Q: What chemical problem does this site pose for a binder?

A: The target, a head decoration protein from a Gammaproteobacteria bacterium, presents strands and loops on which polar and charged groups mingle with small hydrophobic patches. A binder has to cover those patches while compensating the polar groups for any water it displaces.

Q: These are the starting sequences.

Target: MEIQMADNIDGPEITLYASGDLSSYQFHGITMDTSGYAKLADDADDPVEAPIGALQNKPSAAGQPAVVRISGVAKVMGGATVAPGIAVTIDGDGHFIAATANDWVWGVTLETMVSGSVTKILLGAGQGGAYTAPS

Starting minibinder, 74 residues: QIVINFPHPLAERAQGAIWEDDDELQLHVHVEFKDGSEISLRGPIPLKEADQAERAVREMFERALAIYRERLAQ

Here is the predicted structure of the unmutated complex.
Amino acid sequence: MEIQMADNIDGPEITLYASGDLSSYQFHGITMDTSGYAKLADDADDPVEAPIGALQNKPSAAGQPAVVRISGVAKVMGGATVAPGIAVTIDGDGHFIAATANDWVWGVTLETMVSGSVTKILLGAGQGGAYTAPS
Amino acid sequence: QIVINFPHPLAERAQGAIWEDDDELQLHVHVEFKDGSEISLRGPIPLKEADQAERAVREMFERALAIYRERLAQ
């Protein structure tokens, strides 16, 4: 049973355990560390930082729940101005920016993204074609 | 965010979390049961009902246990 209030289109979420203090990174990109804990994604072209999703909460210590939106429409923290319909990746602080070749693609913007503002993207979209997973 | 632990004989780990998002509080429970299965529940409440949040998270934990027990009975 899901208790989530249905007032707009939401995607599925999973719960991971935080690798450390992620309290500053709500709506930032999350990848997994080698022990299976959720960590901030901070390198768009690192092949071991595959996208998991966008952090929805504010875990303040290792072992706390990290609620991660893994697909569907998600709120994410913008790192640059990006037009709607553009494939996005993360920057060095886990903010979302326009993707370039050899970047992990995390999703596609559904509205104009503005740096420092929460913006909607479609998680998991935009892969393939001109974009391939980094090597 | 606020984290509440729920020790229980069926659970390896059970945690509630409460955080603010816009003008709502988000309530969350995650239970990892000793058999390895997991249940997560989430739902908002209005900020004006913040004094009910810990009780609501406890109720969500009890709901997660009920779901688990129902699955075992099948």

How are the swaps judged?

A: Each variant is built on the best design so far and compared with it. All structures and outcomes come from computation, and none is measured.

Q: What does E38H do in the binder's fourth strand?

A: It is predicted to be neutral. Neither glutamate nor histidine keeps a steady contact with the target, which may be why the charge matters little. Binder Arg13 stops packing against target Gly63, at no apparent cost. The starting design stays.

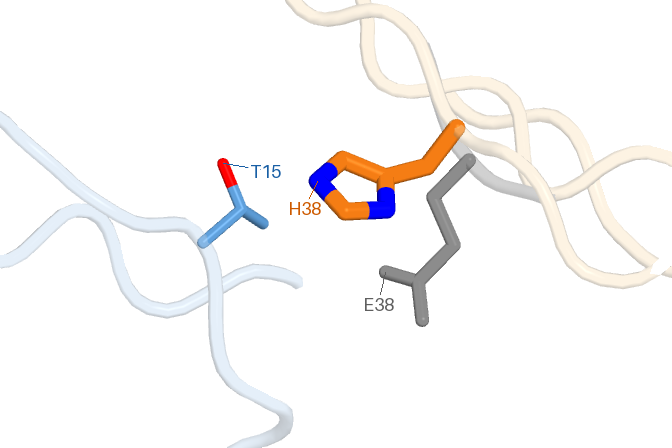
E38H is shown near target Thr15, with the old side chain gray, the new one orange and target residues blue. Only one of the repeated predictions is pictured each time, with dashes for its possible hydrogen bonds; only those that persist from model to model count as bonds in the text.

Q: And Q1D, in the loop that begins the binder?

A: This variant is more likely to bind, by the model. Gln1 hydrogen-bonds to target Asn57 and Gln64 and rests against Lys58. Asp1 gives up Gln64 but keeps the other partners, adding packing against Asn57 and hydrogen bonds to the Lys58 backbone, including one from its own backbone. The shorter side chain seems to seat the chain end snugly against this target loop, outweighing the loss, again, of packing between binder Arg13 and target Gly63. Q1D is carried forward.

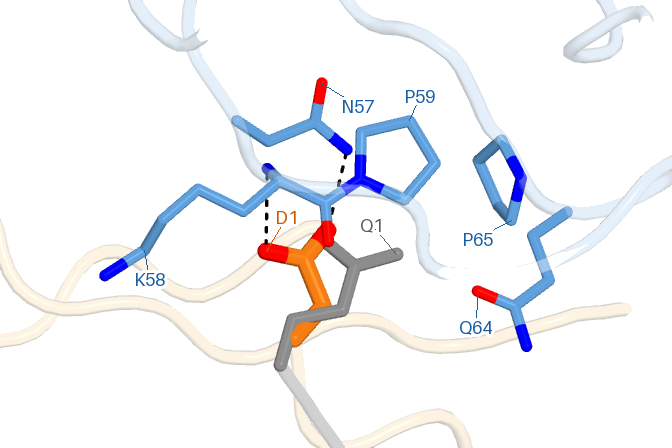
Q1D is shown with target Asn57, Lys58, Pro59, Gln64 and Pro65.

Q: What about P44R, in the fourth strand?

A: Predicted binding is about the same. Pro44 has no lasting contact, whereas arginine forms a salt bridge with target Asp10. Meanwhile binder Arg42 loses its packing against target Glu13, so the changes may offset each other. The swap is not kept.

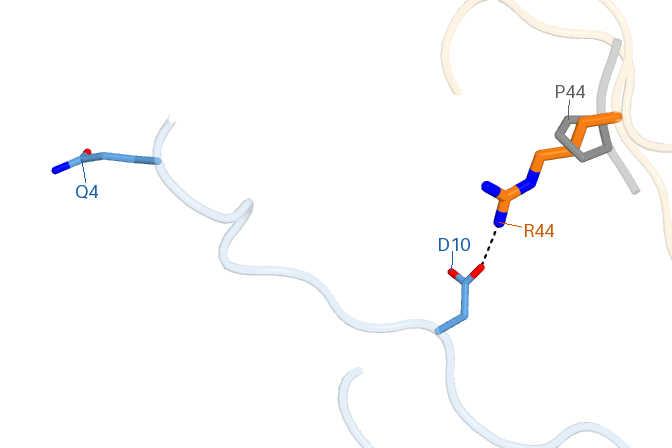
P44R is shown with target Gln4 and Asp10.

Q: How does R63E, a charge reversal in the binder's helix, fare?

A: The predicted effect is negligible. Arg63 does not engage the target, and glutamate only grazes target Ile3, so neither charge has an evident partner there. The best design so far is unchanged.

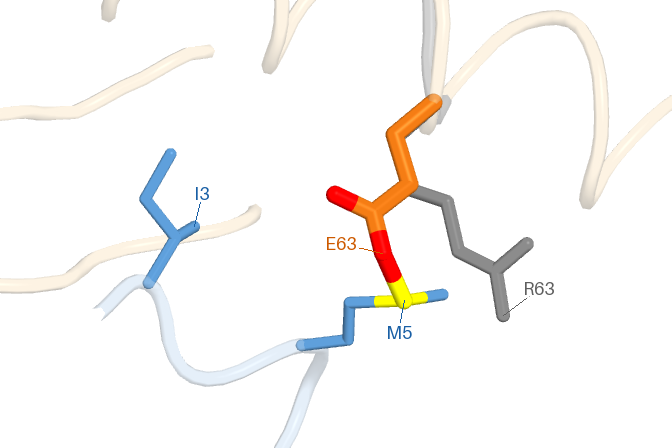
R63E is shown with target Ile3 and Met5.

Q: What happens with R13H, E20M and D21L together in the second strand?

A: They bring a large predicted loss and are discarded. Beforehand, binder Arg13 lies against target Tyr17 and hydrogen-bonds to the Gly63 backbone, binder Glu20 brushes target Gln26, and binder Asp21 forms a salt bridge with target Lys75. Afterwards, the model cannot place the binder reliably, so no new contacts can be described. Leucine cannot form that salt bridge and histidine lacks arginine's reach, but the blame cannot be assigned to any one swap.

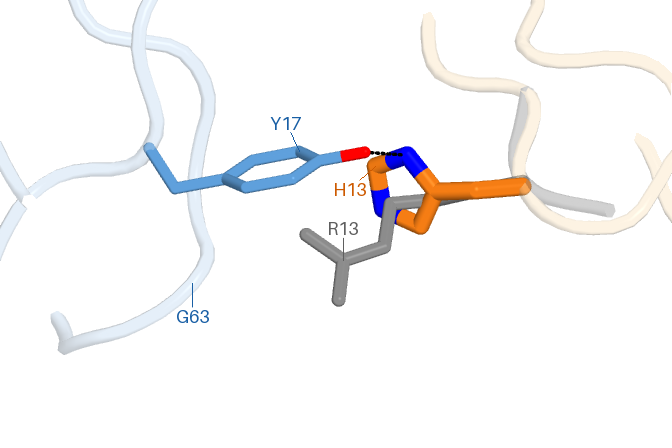
R13H is shown with target Tyr17 and Gly63.

Q: What does E49Q change, in a binder loop?

A: It is predicted neither to improve nor to impair binding. Both side chains stay clear of steady contact with the target, so removing the charge breaks no pairing across the interface. Glu49 stays.

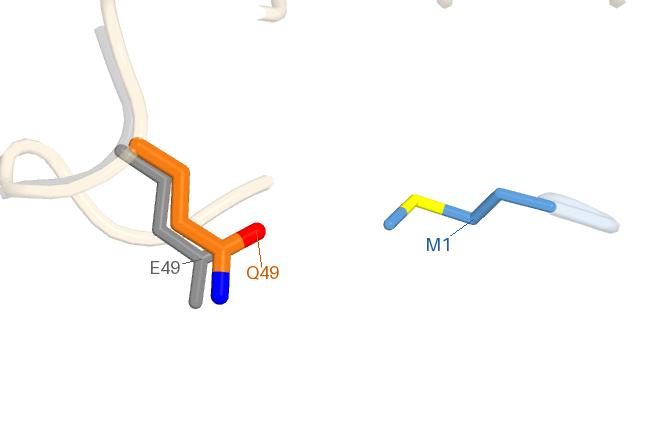
E49Q is shown near target Met1.

Q: What about N5P, E12K and P44R in combination?

A: The predicted effect is positive, and all three are carried forward. Binder positions 5 and 12, in the first and second strands, have no steady target contact before or after. Arg44, replacing the unengaged proline, now forms a salt bridge and a backbone-to-backbone hydrogen bond with target Glu2, and hydrogen-bonds to Gln4. Elsewhere, binder Arg71 gains a salt bridge with target Asp7, while binder Arg42 stops packing against Glu13.

Unlike proline, arginine has a backbone NH to donate, and its charge suits the target's acidic N-terminal stretch. Yet P44R alone is predicted to be neutral, so the credit belongs to the set.

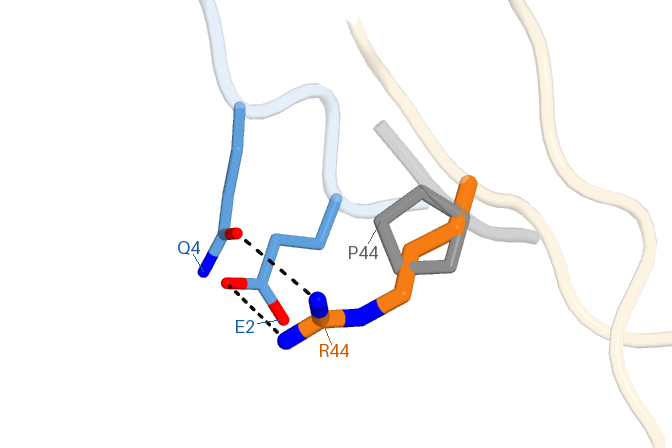
P44R is shown with target Glu2 and Gln4.

Q: How does Q15H do in the second strand?

A: It is predicted to be deleterious. Binder Gln15 hydrogen-bonds to the backbone of target Gly63 and packs against Pro65. Histidine keeps the packing but loses the bond, and binder Arg13 loses its own bond to Gly63 too. A flexible amide probably meets this backbone at an angle that a rigid ring cannot match. Gln15 stays.

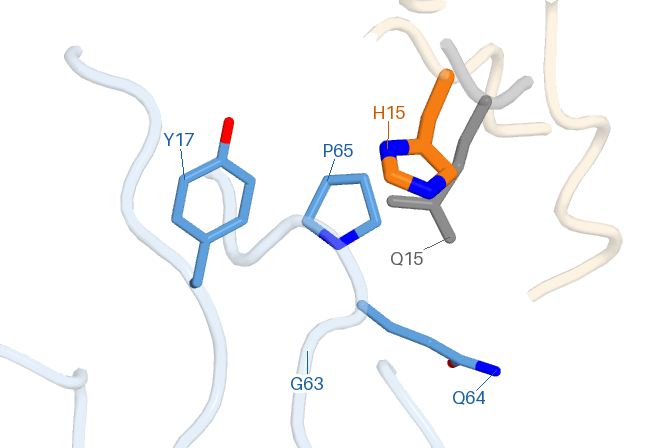
Q15H is shown with target Tyr17, Gly63, Gln64 and Pro65.

Q: And L41Q, in the fourth strand?

A: The variant is about as likely to bind, by the model. In the best design so far, Leu41 leans on target Met5, which glutamine only skims. The salt bridge from binder Arg71 to target Asp7 also disappears, suggesting that neither contact contributes much. The swap is not adopted.

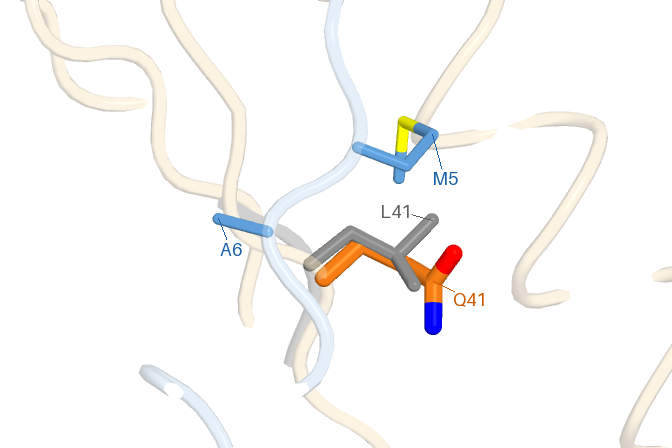
L41Q is shown with target Met5 and Ala6.

Q: What follows from R44Q?

A: There is no clear predicted gain or loss. Glutamine gives up Arg44's bonds to target Glu2 and Gln4, retaining only a faint touch on Gln4. Binder Ile45 also leaves target Met1, and the Arg71 salt bridge goes. The contacts do not explain so little change, but the result cautions against crediting arginine for the earlier gain. Arg44 remains.

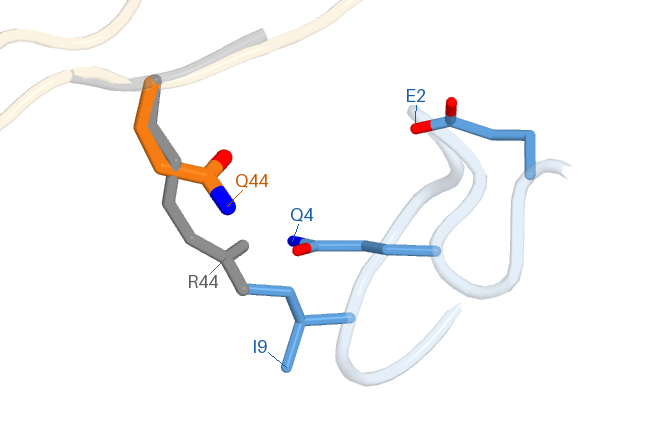
R44Q is shown with target Glu2, Gln4 and Ile9.

Q: What does H28V do in the third strand?

A: It is predicted to improve binding. Binder His28 hydrogen-bonds to target Thr15 and packs against both Thr15 and Val67. Valine keeps only the Val67 contact, and binder Arg71 loses its bridge to target Asp7. Contacts alone therefore do not account for the gain. Plausibly, valine's preference for strands helps, and a small nonpolar group is cheaper to bury beside Val67 than a polar ring. H28V is carried forward.

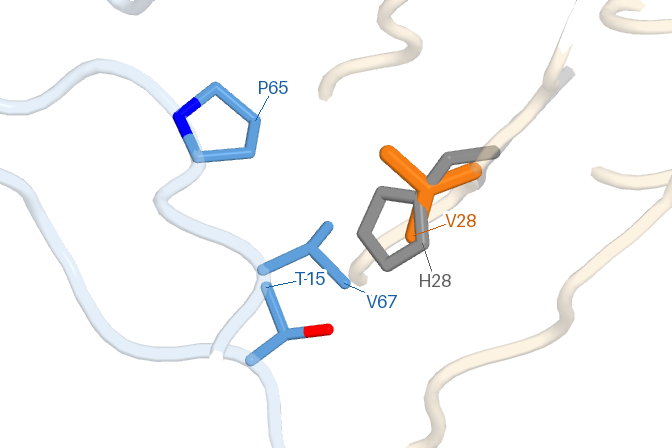
H28V is shown with target Thr15, Pro65 and Val67.

Q: What about G43A in the fourth strand, with R63E and I67T in the helix?

A: Together they are predicted to be neutral. Binder Gly43 grazes target Gln4, alanine has no steady contact, and both helix positions remain unengaged. Binder Ser40 loses its hydrogen bond to target Thr15, and binder Arg44 comes near the like-charged target Arg69, without a noticeable net penalty. None of the swaps is kept.

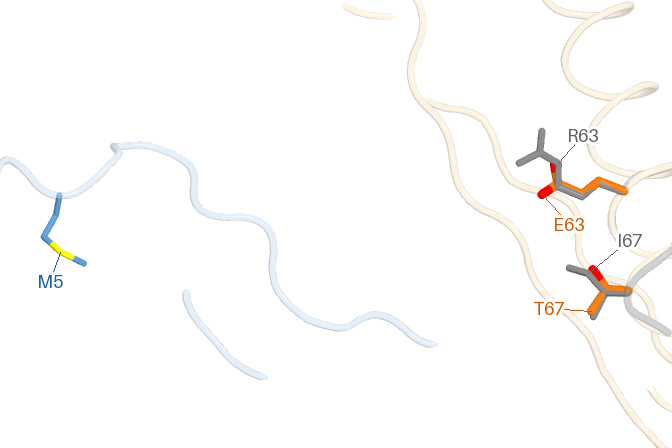
R63E and I67T are shown near target Met5.

Q: How does R13F fare?

A: The predicted effect is negative. Phenylalanine packs against target Tyr17, as Arg13 does, but its ring cannot donate a hydrogen bond to the Gly63 backbone. Arginine appears to do double duty, offering both a surface for the tyrosine and a polar tip for the backbone. It stays.

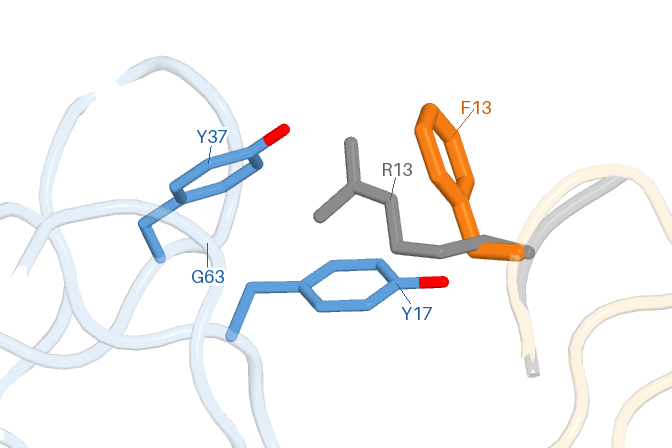
R13F is shown with target Tyr17, Tyr37 and Gly63.

Q: And D1L?

A: This variant is less likely to bind, by the model. Leucine lies against target Asn57, Lys58 and Pro59, but Asp1's hydrogen bonds to Asn57 and the Lys58 backbone all vanish. Hydrophobic contact seems a poor substitute for polar pairing at this loop. Asp1 is retained.

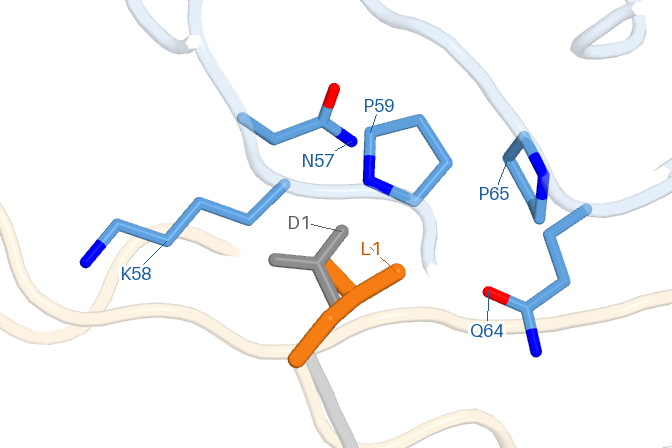
D1L is shown with target Asn57, Lys58, Pro59, Gln64 and Pro65.

Q: What comes of combining R13Y, I45W and I67M?

A: The set is predicted to impair binding and is dropped. Tyr13 keeps arginine's packing against target Tyr17 but loses the bond to Gly63. In the fourth strand, Trp45 extends isoleucine's contact with target Met1 to Glu2 and Ile3, while binder position 67 still has no steady contact. Binder Asp1 also loses its backbone-to-backbone bond with target Lys58. The pattern resembles R13F, although no single swap is isolated here.

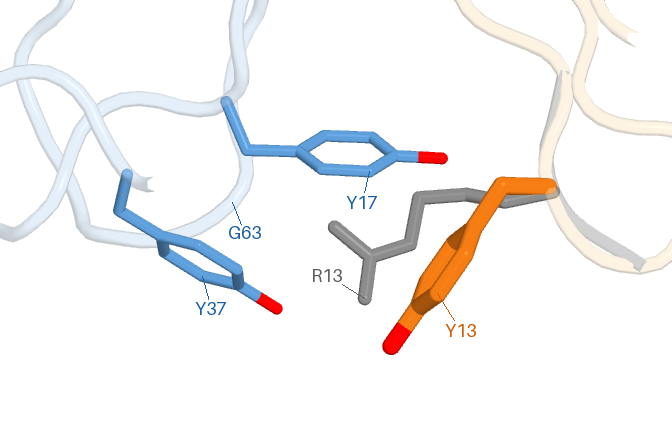
R13Y is shown with target Tyr17, Tyr37 and Gly63.

Q: What does W19H do in the second strand?

A: It causes a large predicted loss. Binder Trp19 hydrogen-bonds to the backbone of target Gln56 and packs against Gln56, Asn57 and Val67. Histidine preserves all of this except the Val67 contact, and new packing between binder Ala17 and target Pro65 does not compensate. The likely reason is that tryptophan's larger ring system covers a hydrophobic patch that histidine cannot reach. Trp19 stays.

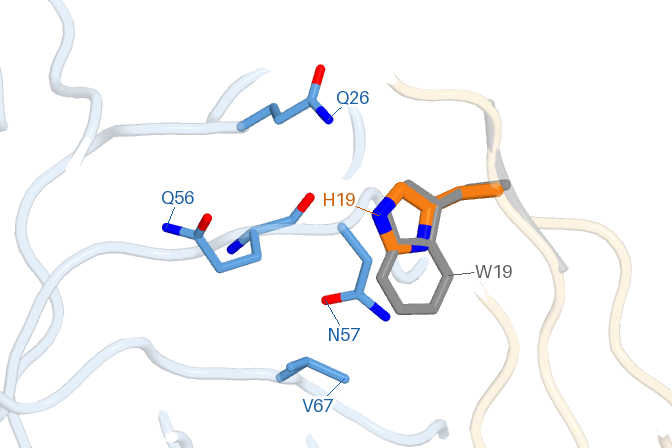
W19H is shown with target Gln26, Gln56, Asn57 and Val67.

Q: Which design is best overall?

A: The one carrying Q1D, N5P, E12K, H28V and P44R. It is far more likely to bind than the starting design, by the model, and its interface is predicted with confidence.

Final sequence: DIVIPFPHPLAKRAQGAIWEDDDELQLVVHVEFKDGSEISLRGRIPLKEADQAERAVREMFERALAIYRERLAQ

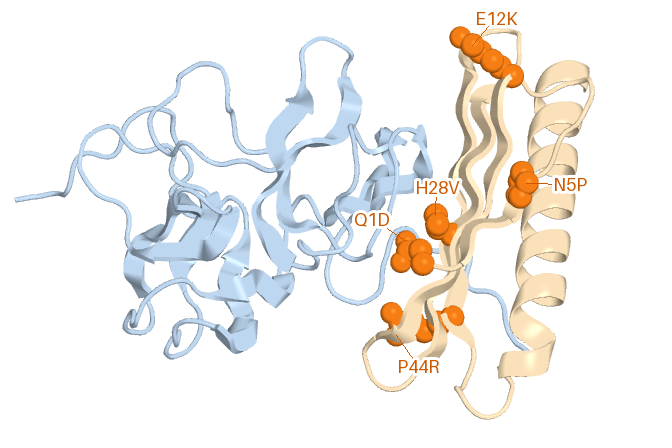
The final complex is shown with the target pale blue, the binder pale orange and the side chains that differ from the start as orange spheres.

Q: So what does this target want from a binder?

A: The predictions favor tryptophan at binder position 19, spanning the Gln56 backbone and Val67 of the target, with a small nonpolar valine at 28 also meeting Val67. They favor hydrogen bonds to the target's loop and strand backbone, from a short aspartate at 1 to Lys58 and from flexible arginine and glutamine at 13 and 15 to Gly63.

The modelled interface also pairs binder Asp21 and Asp22 with target Lys75, binder Arg42 with target Glu13, and binder His30 and Glu32 with target Tyr17, though no variant tests these individually. Binder positions 38, 41, 44, 49 and 63 tolerate the swaps tried.

The predictions argue against shrinking Trp19, putting leucine at 1, or placing rings at 13 or 15 that keep the packing but lose the hydrogen bond.